# Substitutions in an antibody Fv against a Brevibacillus monooxygenase

The target was an antibiotic biosynthesis monooxygenase from Brevibacillus.

Target sequence: MLTVFIEYKVKEEQREAYLQEMSRIPQQVAERGGRGYRFYEGLDQPCLFVESFEVEDETVYQAIKAWRTGDRRFAPYLAGGLEKMHVWAFQPVALGRS

Starting Fv, with the heavy and light chains each numbered sequentially: VH: QVQLVQSGAEVKKPGSSVKVSCKASGGNVSYLISSWVRQAPGQGLEWMGGIVLQVGYTNYAQKFQGRVTITADESTSTAYMELSSLRSEDTAVYYCAREVFIKDPDDEDDPEFNVIWGQGTTVTVSS VL: QSALTQPASVSASPGQSITISCTGTSSDEGRLENVSWYQQHPGKAPKLLIFDVNKRPSGVSHRFSGSKSGNTASLTISGLQAEDEADYYCSSDLPPPTVVFGTGTKVTVL

Here is the predicted structure of the unmutated complex.
């Protein structure tokens, strides 16, 4: 089980239009194996967005990463284009052993 | 101006392999996806596979799975398609295409999407 | 992967308008949201005419327009000219990098 984060900044003048484009993304992530989708905006950084969800394995993660970094629909909305869409996966680390 | 230049025509025997190159040059552009599309004589366009250039993720049409390999060399702006176990049915023109964003010097905040095609590479497979 | 269905040929006289359909299956749902159209003259590489259903890249004539209704996309060529005689392909942009092409339509100018 991996936790995926997707982070990018949206152009200020495009924020409302961008949110309309995002309306289908949670379902599309779910269809591709993402679970527990959440969507956040920076408290101190307007238009900085973070998406988070869990995936079963690295194969699912890599497919979603390719989809999101290759989906031209969102490029016009992003500050710096799709090159600035950052996608990472994190694995759990055991804490408190002994 | 963005151009894709492909390697030259090839004549191959059945059972051999071919590797076609596609070099991108020119323009103030960001490259998103590199695709390979073939067209047999008198036939339509057939997508073979592609690569998401930023992350190196490849996918292939089921028909070519196991015979086609697509790679990219970022340092030379060149993509490659290799097709193995050639047969006479593989006689076709092979195109590379790239999805790009073209930056206008006067409007860098609104890059223009386009798909740019190479000139095609004729591959003939004959005994 | 199923090909998108197009009519094999369409013909009309100069100055008329024609429409080329591109129909997906229900199993290809949602994919017509990113439909592109390509023009190909004999012996030449394809050229992008329309992307994202109805957007034209710079340098493409306003005589070309695109639309979508349900599971069918359409390319309309108004004011038909002799140089529009070519093959036309739709494509659906599935999750990157995957693309599916239509069966192709030959346009003849009478």
């Amino acid at each position: 089980m991996l936790t995926v984060f997707i982070e990018y900044k949206v152009k200020e003048e495009q924020r409302e239009a961008y949110l309309q484009e995002m309306s289908r993304i949670p379902q599309q992530v779910a269809e591709r194996g993402g679970r527990g989708y959440r969507f956040y905006e920076g408290l101190d950084q307007p238009c900085l967005f973070v998406e988070s969800f869990e995936v079963e394995d690295e194969t699912v993660y890599q497919a979603i990463k390719a989809w999101r970094t290759g989906d031209r629909r969102f490029a016009p909305y992003l500050a710096g284009g799709l090159e600035k869409m950052h996608v990472w996966a994190f694995q759990p680390v055991a804490l408190g052993r002994s | 101006q963005v151009q894709l230049v492909q390697s030259g025509a090839e004549v191959k025997k059945p059972g051999s392999s071919v590797k076609v190159s596609c070099k991108a040059s020119g323009g103030n552009v960001s490259y998103l996806i590199s695709s390979w599309v073939r067209q047999a004589p008198g036939q339509g366009l057939e997508w073979m596979g592609g690569i998401v250039l930023q992350v190196g993720y490849t996918n292939y049409a089921q028909k070519f799975q196991g015979r086609v390999t697509i790679t990219a060399d970022e340092s030379t702006s060149t993509a490659y398609m290799e097709l193995s176990s050639l047969r006479s049915e593989d006689t076709a023109v092979y195109y590379c295409a790239r999805e790009v964003f073209i930056k206008d010097p006067d409007d860098e905040d609104d890059p223009e999407f386009n798909v740019i095609w190479g000139q095609g590479t004729t591959v003939t497979v004959s005994s | 992967q199923s090909a998108l269905t197009q009519p094999a040929s369409v013909s009309a006289s100069p100055g008329q308008s024609i429409t080329i359909s591109c129909t997906g299956t229900s199993s290809d749902e949602g994919r017509l949201e990113n439909v592109s159209w390509y023009q190909q003259h004999p012996g030449k590489a394809p050229k992008l005419l329309i992307f994202d259903v109805n957007k034209r890249p710079s340098g493409v004539s306003h005589r070309f327009s695109g639309s979508k209704s349900g599971n069918t996309a359409s390319l309309t060529i108004s004011g038909l000219q002799a140089e529009d005689e070519a093959d036309y392909y739709c494509s659906s942009d599935l999750p990157p990098p995957t693309v599916v092409f239509g069966t192709g339509t030959k346009v003849t100018v009478l």

All structures and binding effects described here were predicted by computation, and none was measured in an experiment.

## Step 1: heavy Y to N at position 57

Changing Y to N at heavy position 57, in CDR-H2, was predicted to be severely damaging. The tyrosine had rested against Q62, A63 and A66 on a target helix, whereas the variant could not be placed reliably on the target. Alanines leave a shallow surface that a broad ring can cover, and the small, polar asparagine probably could not do the same. The starting Fv remained the working design.

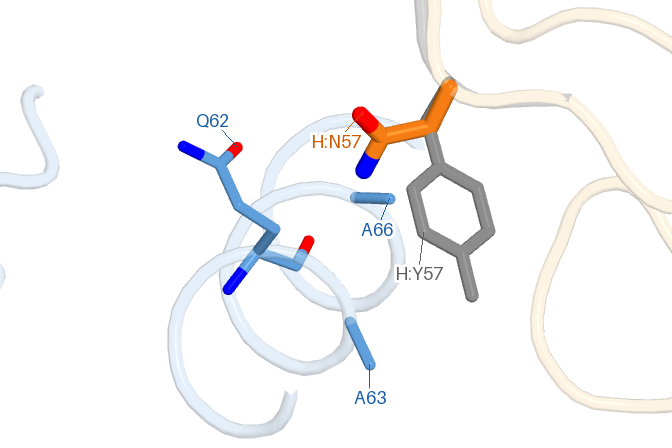
Heavy Y to N at position 57, overlaid on the earlier pose, with the old side chain gray, the new one orange, and target Q62, A63 and A66 blue. In every panel, a dashed line is a polar contact in that particular model; the text counts only contacts that most of the models share.

## Step 2: heavy Y to I at position 57 and F to Q at position 113

The heavy-chain pair Y to I at position 57 and F to Q at position 113 ranked far worse. It removed both the ring on the helix and a CDR-H3 ring that had lain against target R72, and no dependable binding arrangement emerged. Keeping position 57 hydrophobic was not enough here, although the two effects could not be separated.

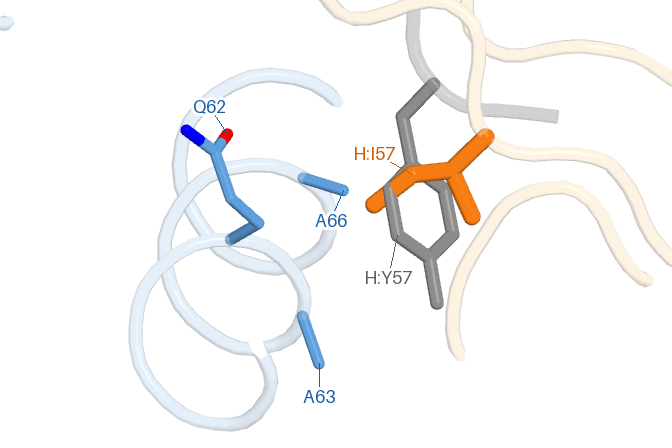
Heavy Y to I at position 57, with target Q62, A63 and A66.

## Step 3: heavy Y to V at position 57 and E to Y at position 99

Combining Y to V at heavy position 57 with E to Y at heavy position 99 was predicted to be strongly deleterious. Heavy E99, in CDR-H3, had formed a salt bridge with target R72, which a neutral tyrosine cannot make, and valine offered the helix much less surface than heavy Y57. Either loss may explain why the placement was again uncertain.

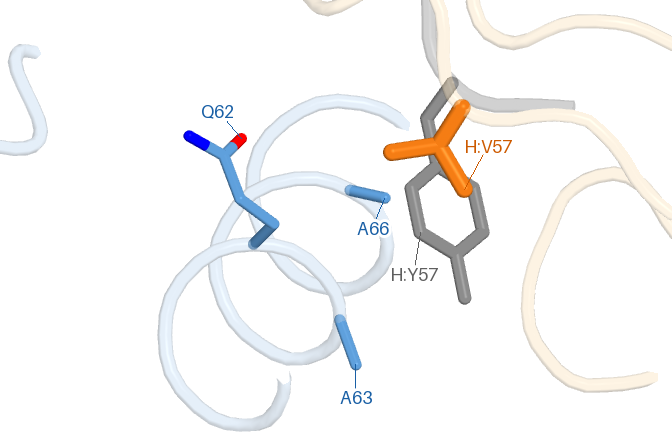
Heavy Y to V at position 57, beside target Q62, A63 and A66.

## Step 4: heavy Q to R at position 54

With Q to R at heavy position 54, in CDR-H2, the modelled interaction got stronger. The glutamine had only grazed target T69, L82, E83 and M85. The arginine settled against T69 and E83 and hydrogen-bonded to the backbone of L82 and M85. Its longer reach and multiple donors probably suited this loop's available carbonyl oxygens. Heavy R54 entered the working design.

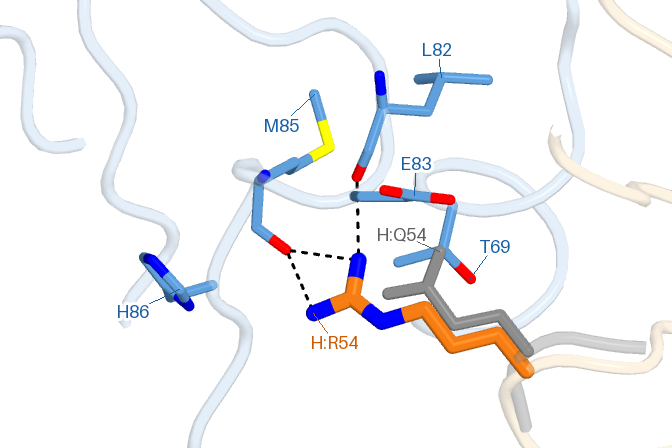
Heavy Q to R at position 54, with target T69, L82, E83, M85 and H86.

## Step 5: heavy L to F at position 32 and light D to Y at position 93

A variant with L to F at heavy position 32 and D to Y at light position 93 ranked much worse. In CDR-H1, the leucine had touched target G70, R72 and L82, but phenylalanine kept only L82. In CDR-L3, tyrosine still lay against target R72 but lacked the aspartate's salt bridge. New contacts elsewhere, including a hydrogen bond from light S36 to target R72, evidently did not compensate.

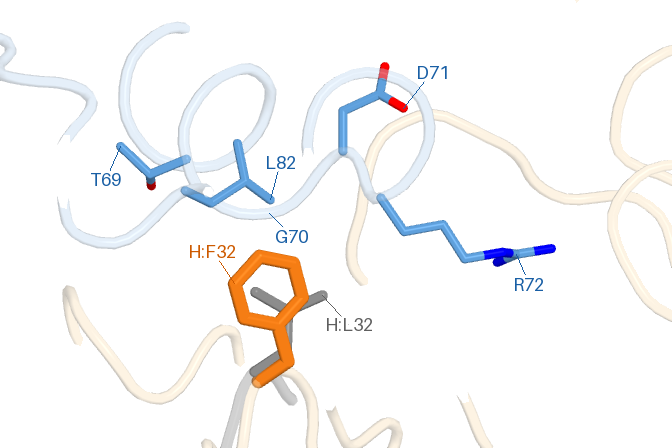
Heavy L to F at position 32, among target T69, G70, D71, R72 and L82.

## Step 6: light N to Y at position 34 and P to D at position 95

Together, N to Y at light position 34 and P to D at light position 95 were predicted to be advantageous. In CDR-L1, tyrosine preserved the asparagine's contact with target R73 and added packing and a hydrogen bond with target D71. In CDR-L3, where proline had simply leaned on target R32, aspartate formed a salt bridge with it and also touched target W67. Either improvement in fit could have mattered, and both substitutions were carried forward.

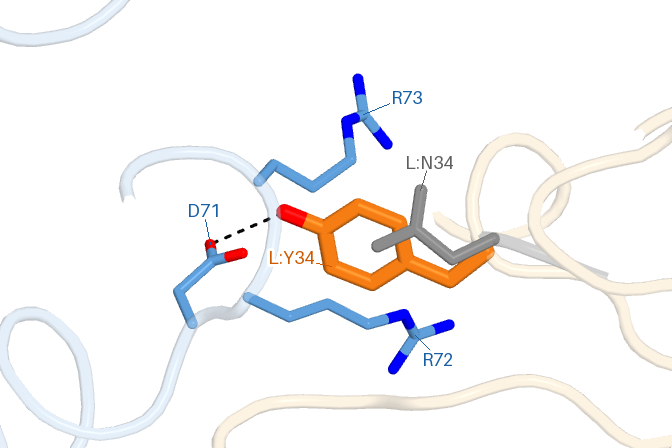
Light N to Y at position 34, with target D71, R72 and R73.

## Step 7: light E to P at position 33 and D to Y at position 95

The modelled interaction got weaker with E to P at light position 33 and D to Y at light position 95. Light E33, in CDR-L1, had paired with target R24 and R73, while proline made no lasting contact. Light Y95 only brushed target R32, giving up the salt bridge and the contact with target W67. Removing two acids that faced arginines was the likely cost, and the pair was dropped.

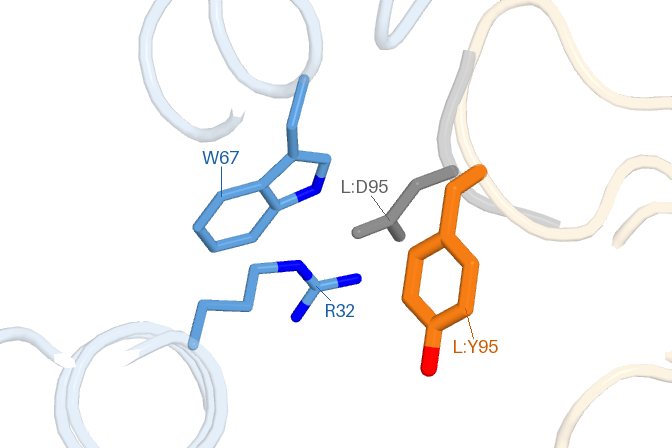
Light D to Y at position 95, near target R32 and W67.

## Step 8: heavy F to Y at position 113

The substitution F to Y at heavy position 113 was predicted to be neutral. The ring stayed against target R72, and the new hydroxyl gave it a hydrogen bond to that residue. A polar group must give up water to make such a bond, which may explain the lack of gain. The working design kept heavy F113.

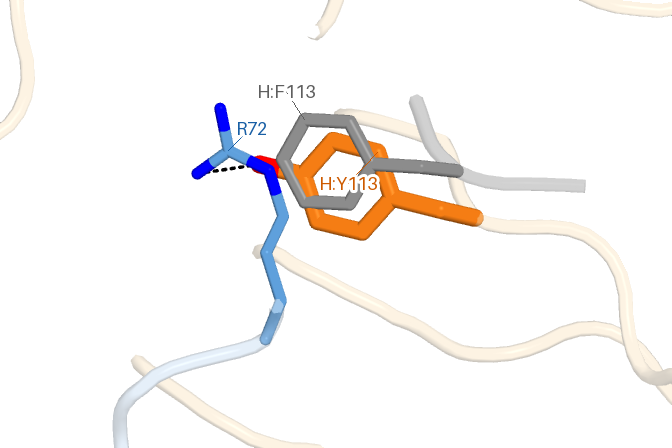
Heavy F to Y at position 113, beside target R72.

## Step 9: light Y to D at position 34

Changing Y to D at light position 34 was predicted to be tolerated, ranking about the same. Aspartate replaced the tyrosine's contacts with a salt bridge to target R73, but sat near the like-charged target D71. Light E33 also lost its bridges to target R24 and R73. The gains and losses plausibly cancelled, and light Y34 stayed.

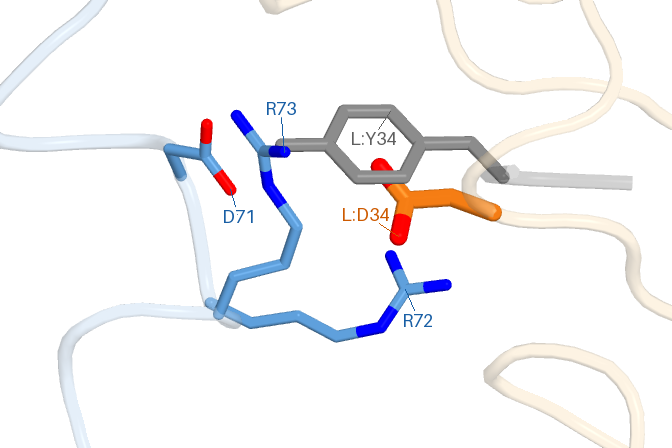
Light Y to D at position 34, with target D71, R72 and R73.

## Step 10: heavy Y to E at position 57 and light E to D at position 33

Pairing Y to E at heavy position 57 with E to D at light position 33 was predicted to be highly damaging. Of the tyrosine's three partners, heavy E57 retained only target A66. Light D33 kept its charge but lost both salt bridges and scarcely reached target R24, suggesting that one methylene of length mattered to those contacts. Packing also shifted elsewhere, and neither substitution could be blamed alone.

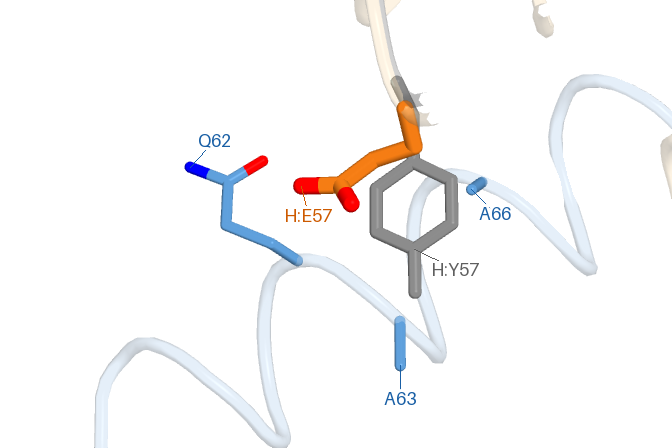
Heavy Y to E at position 57, with target Q62, A63 and A66.

## Step 11: light Y to F at position 34 and D to P at position 95

With Y to F at light position 34 and D to P at light position 95, the design ranked far worse. Phenylalanine still met target R73 but, lacking the hydroxyl, no longer engaged target D71. The restored proline hardly touched target R32, and light E33 lost its bridge to target R73. Since position 34 had tolerated losing its bond to D71 in step 9, the missing light D95 was the likelier cause, though it was never changed alone.

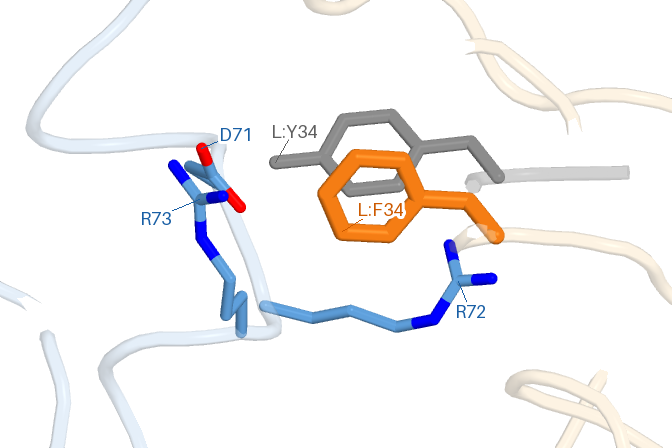
Light Y to F at position 34, alongside target D71, R72 and R73.

## Step 12: heavy S to N at position 30 and R to V at position 54

The modelled interaction got much weaker with S to N at heavy position 30 and R to V at heavy position 54. In CDR-H1, serine and asparagine alike only skimmed target E83. Valine, short and without side-chain donors, lost the arginine's hydrogen bonds to the backbone of target L82, E83 and M85. This pointed toward position 54, although light-chain contacts with target D71 and R73 also disappeared.

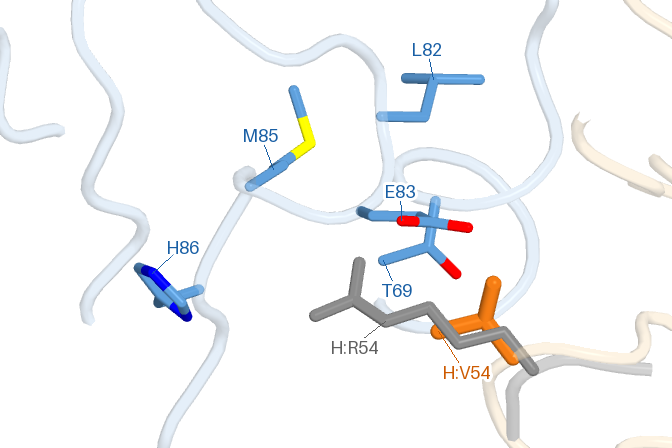
Heavy R to V at position 54, with target T69, L82, E83, M85 and H86.

## Step 13: heavy D to Y at position 110

The substitution D to Y at heavy position 110, in CDR-H3, was predicted to be beneficial. The aspartate had found no consistent partner. Tyrosine lay along target K11 and hydrogen-bonded to target E13 and Q14. It probably suited this patch because its ring could cover the lysine's hydrocarbon stem while its hydroxyl served polar neighbours. Although light E33 lost its bridge to target R73, heavy Y110 joined the working design.

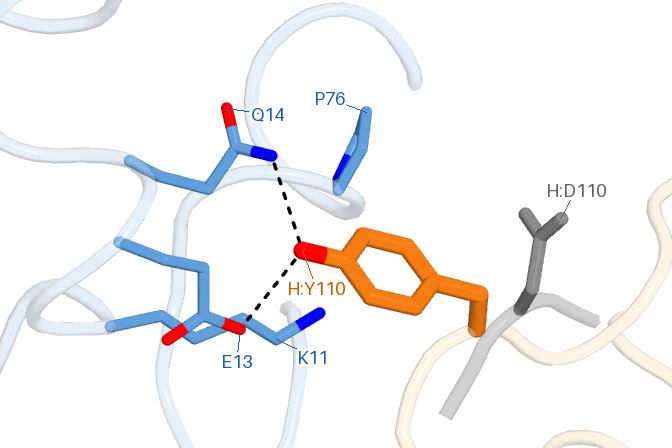
Heavy D to Y at position 110, with target K11, E13, Q14 and P76.

## Step 14: heavy L to P at position 32

Changing L to P at heavy position 32 was predicted to be strongly deleterious. The leucine's packing against target G70, R72 and L82 shrank to a faint touch on L82, and light E33 lost its bridge to target R24. Proline was probably too compact to fill the site, and may also have strained the loop.

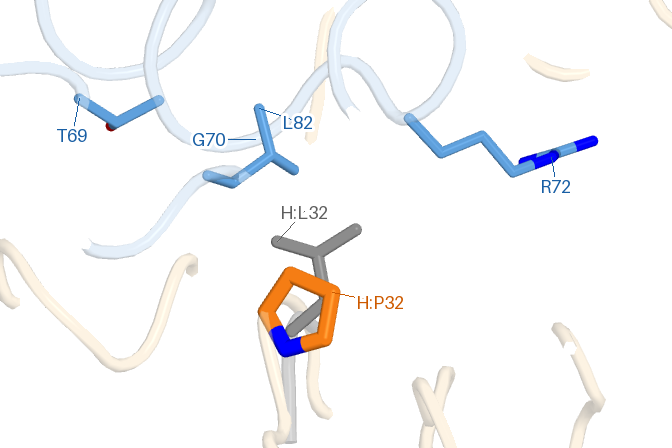
Heavy L to P at position 32, among target T69, G70, R72 and L82.

## Step 15: heavy S to A at position 30 and L to W at position 32

The heavy-chain combination of S to A at position 30 and L to W at position 32 ranked much worse. Position 30 remained at the fringe of target E83. Tryptophan contacted target T69, G70, L82 and E83 and hydrogen-bonded to the T69 backbone, so a shortage of contacts did not explain the result. Like phenylalanine and proline, however, it lost target R72, hinting that leucine's particular shape mattered.

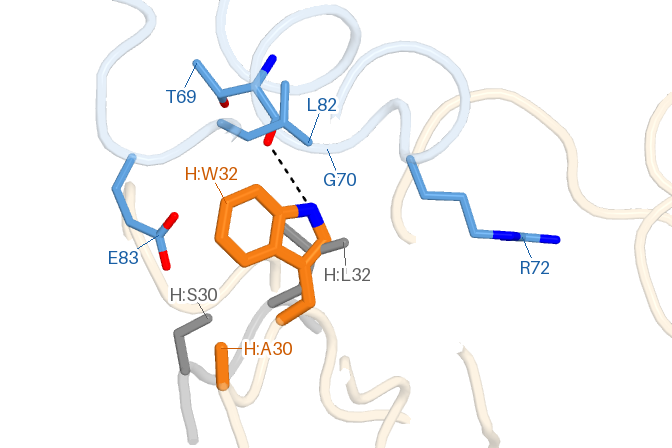
Heavy L to W at position 32 and S to A at position 30, with target T69, G70, R72, L82 and E83.

## Step 16: light P to S at position 96

With P to S at light position 96, in CDR-L3, the modelled interaction got far weaker. Proline had nestled against target W67, G70 and D71. Serine kept only G70, adding a hydrogen bond to its backbone. That bond apparently could not replace the ring's packing, or perhaps its stiffening of the loop, and light P96 was retained.

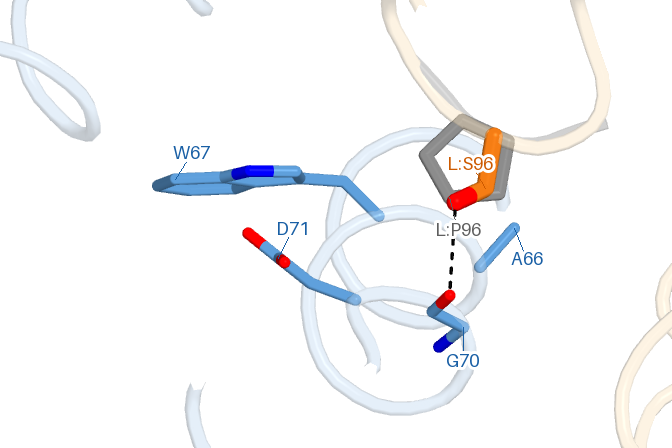
Light P to S at position 96, with target A66, W67, G70 and D71.

## The final design

The best design was the one reached at step 13, which ranked far better than the start and had a confidently predicted interface. It carried heavy Q to R at position 54 and D to Y at position 110, with light N to Y at position 34 and P to D at position 95.

Final sequence: VH: QVQLVQSGAEVKKPGSSVKVSCKASGGNVSYLISSWVRQAPGQGLEWMGGIVLRVGYTNYAQKFQGRVTITADESTSTAYMELSSLRSEDTAVYYCAREVFIKDPDDEDYPEFNVIWGQGTTVTVSS VL: QSALTQPASVSASPGQSITISCTGTSSDEGRLEYVSWYQQHPGKAPKLLIFDVNKRPSGVSHRFSGSKSGNTASLTISGLQAEDEADYYCSSDLDPPTVVFGTGTKVTVL

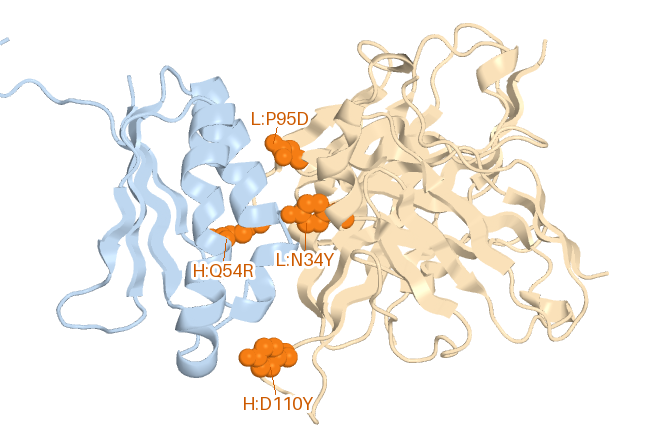
The whole final complex, with the target pale blue, the binder pale orange and the side chains that differ from the start as orange spheres.

## What the predictions favored

The predictions favored acids facing the target's arginines. Target R72 was the centre, with salt bridges from heavy E99, light D52 and light D93, and rings from heavy F101 and F113; tyrosine served equally at heavy position 113. Light E33 and D95 paired with target R24 and R32, respectively. Support for these acids came from contacts and paired substitutions, since none was changed alone.

Around this centre, the preferred side chains were leucine at heavy position 32, proline at light position 96, and tyrosine at heavy position 57, which shared the target helix with heavy V55. Light position 34 accepted either tyrosine or aspartate beside target R73. The two gains traceable to single substitutions came from positions that had been nearly idle: heavy R54 brought long-reaching donors to the target's L82 to M85 loop, and heavy Y110 brought a polar ring to target K11, E13 and Q14.

The predictions disfavored variants that shrank heavy Y57 or R54, reshaped heavy L32 or light P96, or removed or shortened the arginine-facing acids. An added hydrogen bond or salt bridge did not by itself ensure stronger predicted binding, especially when an existing contact was given up for it.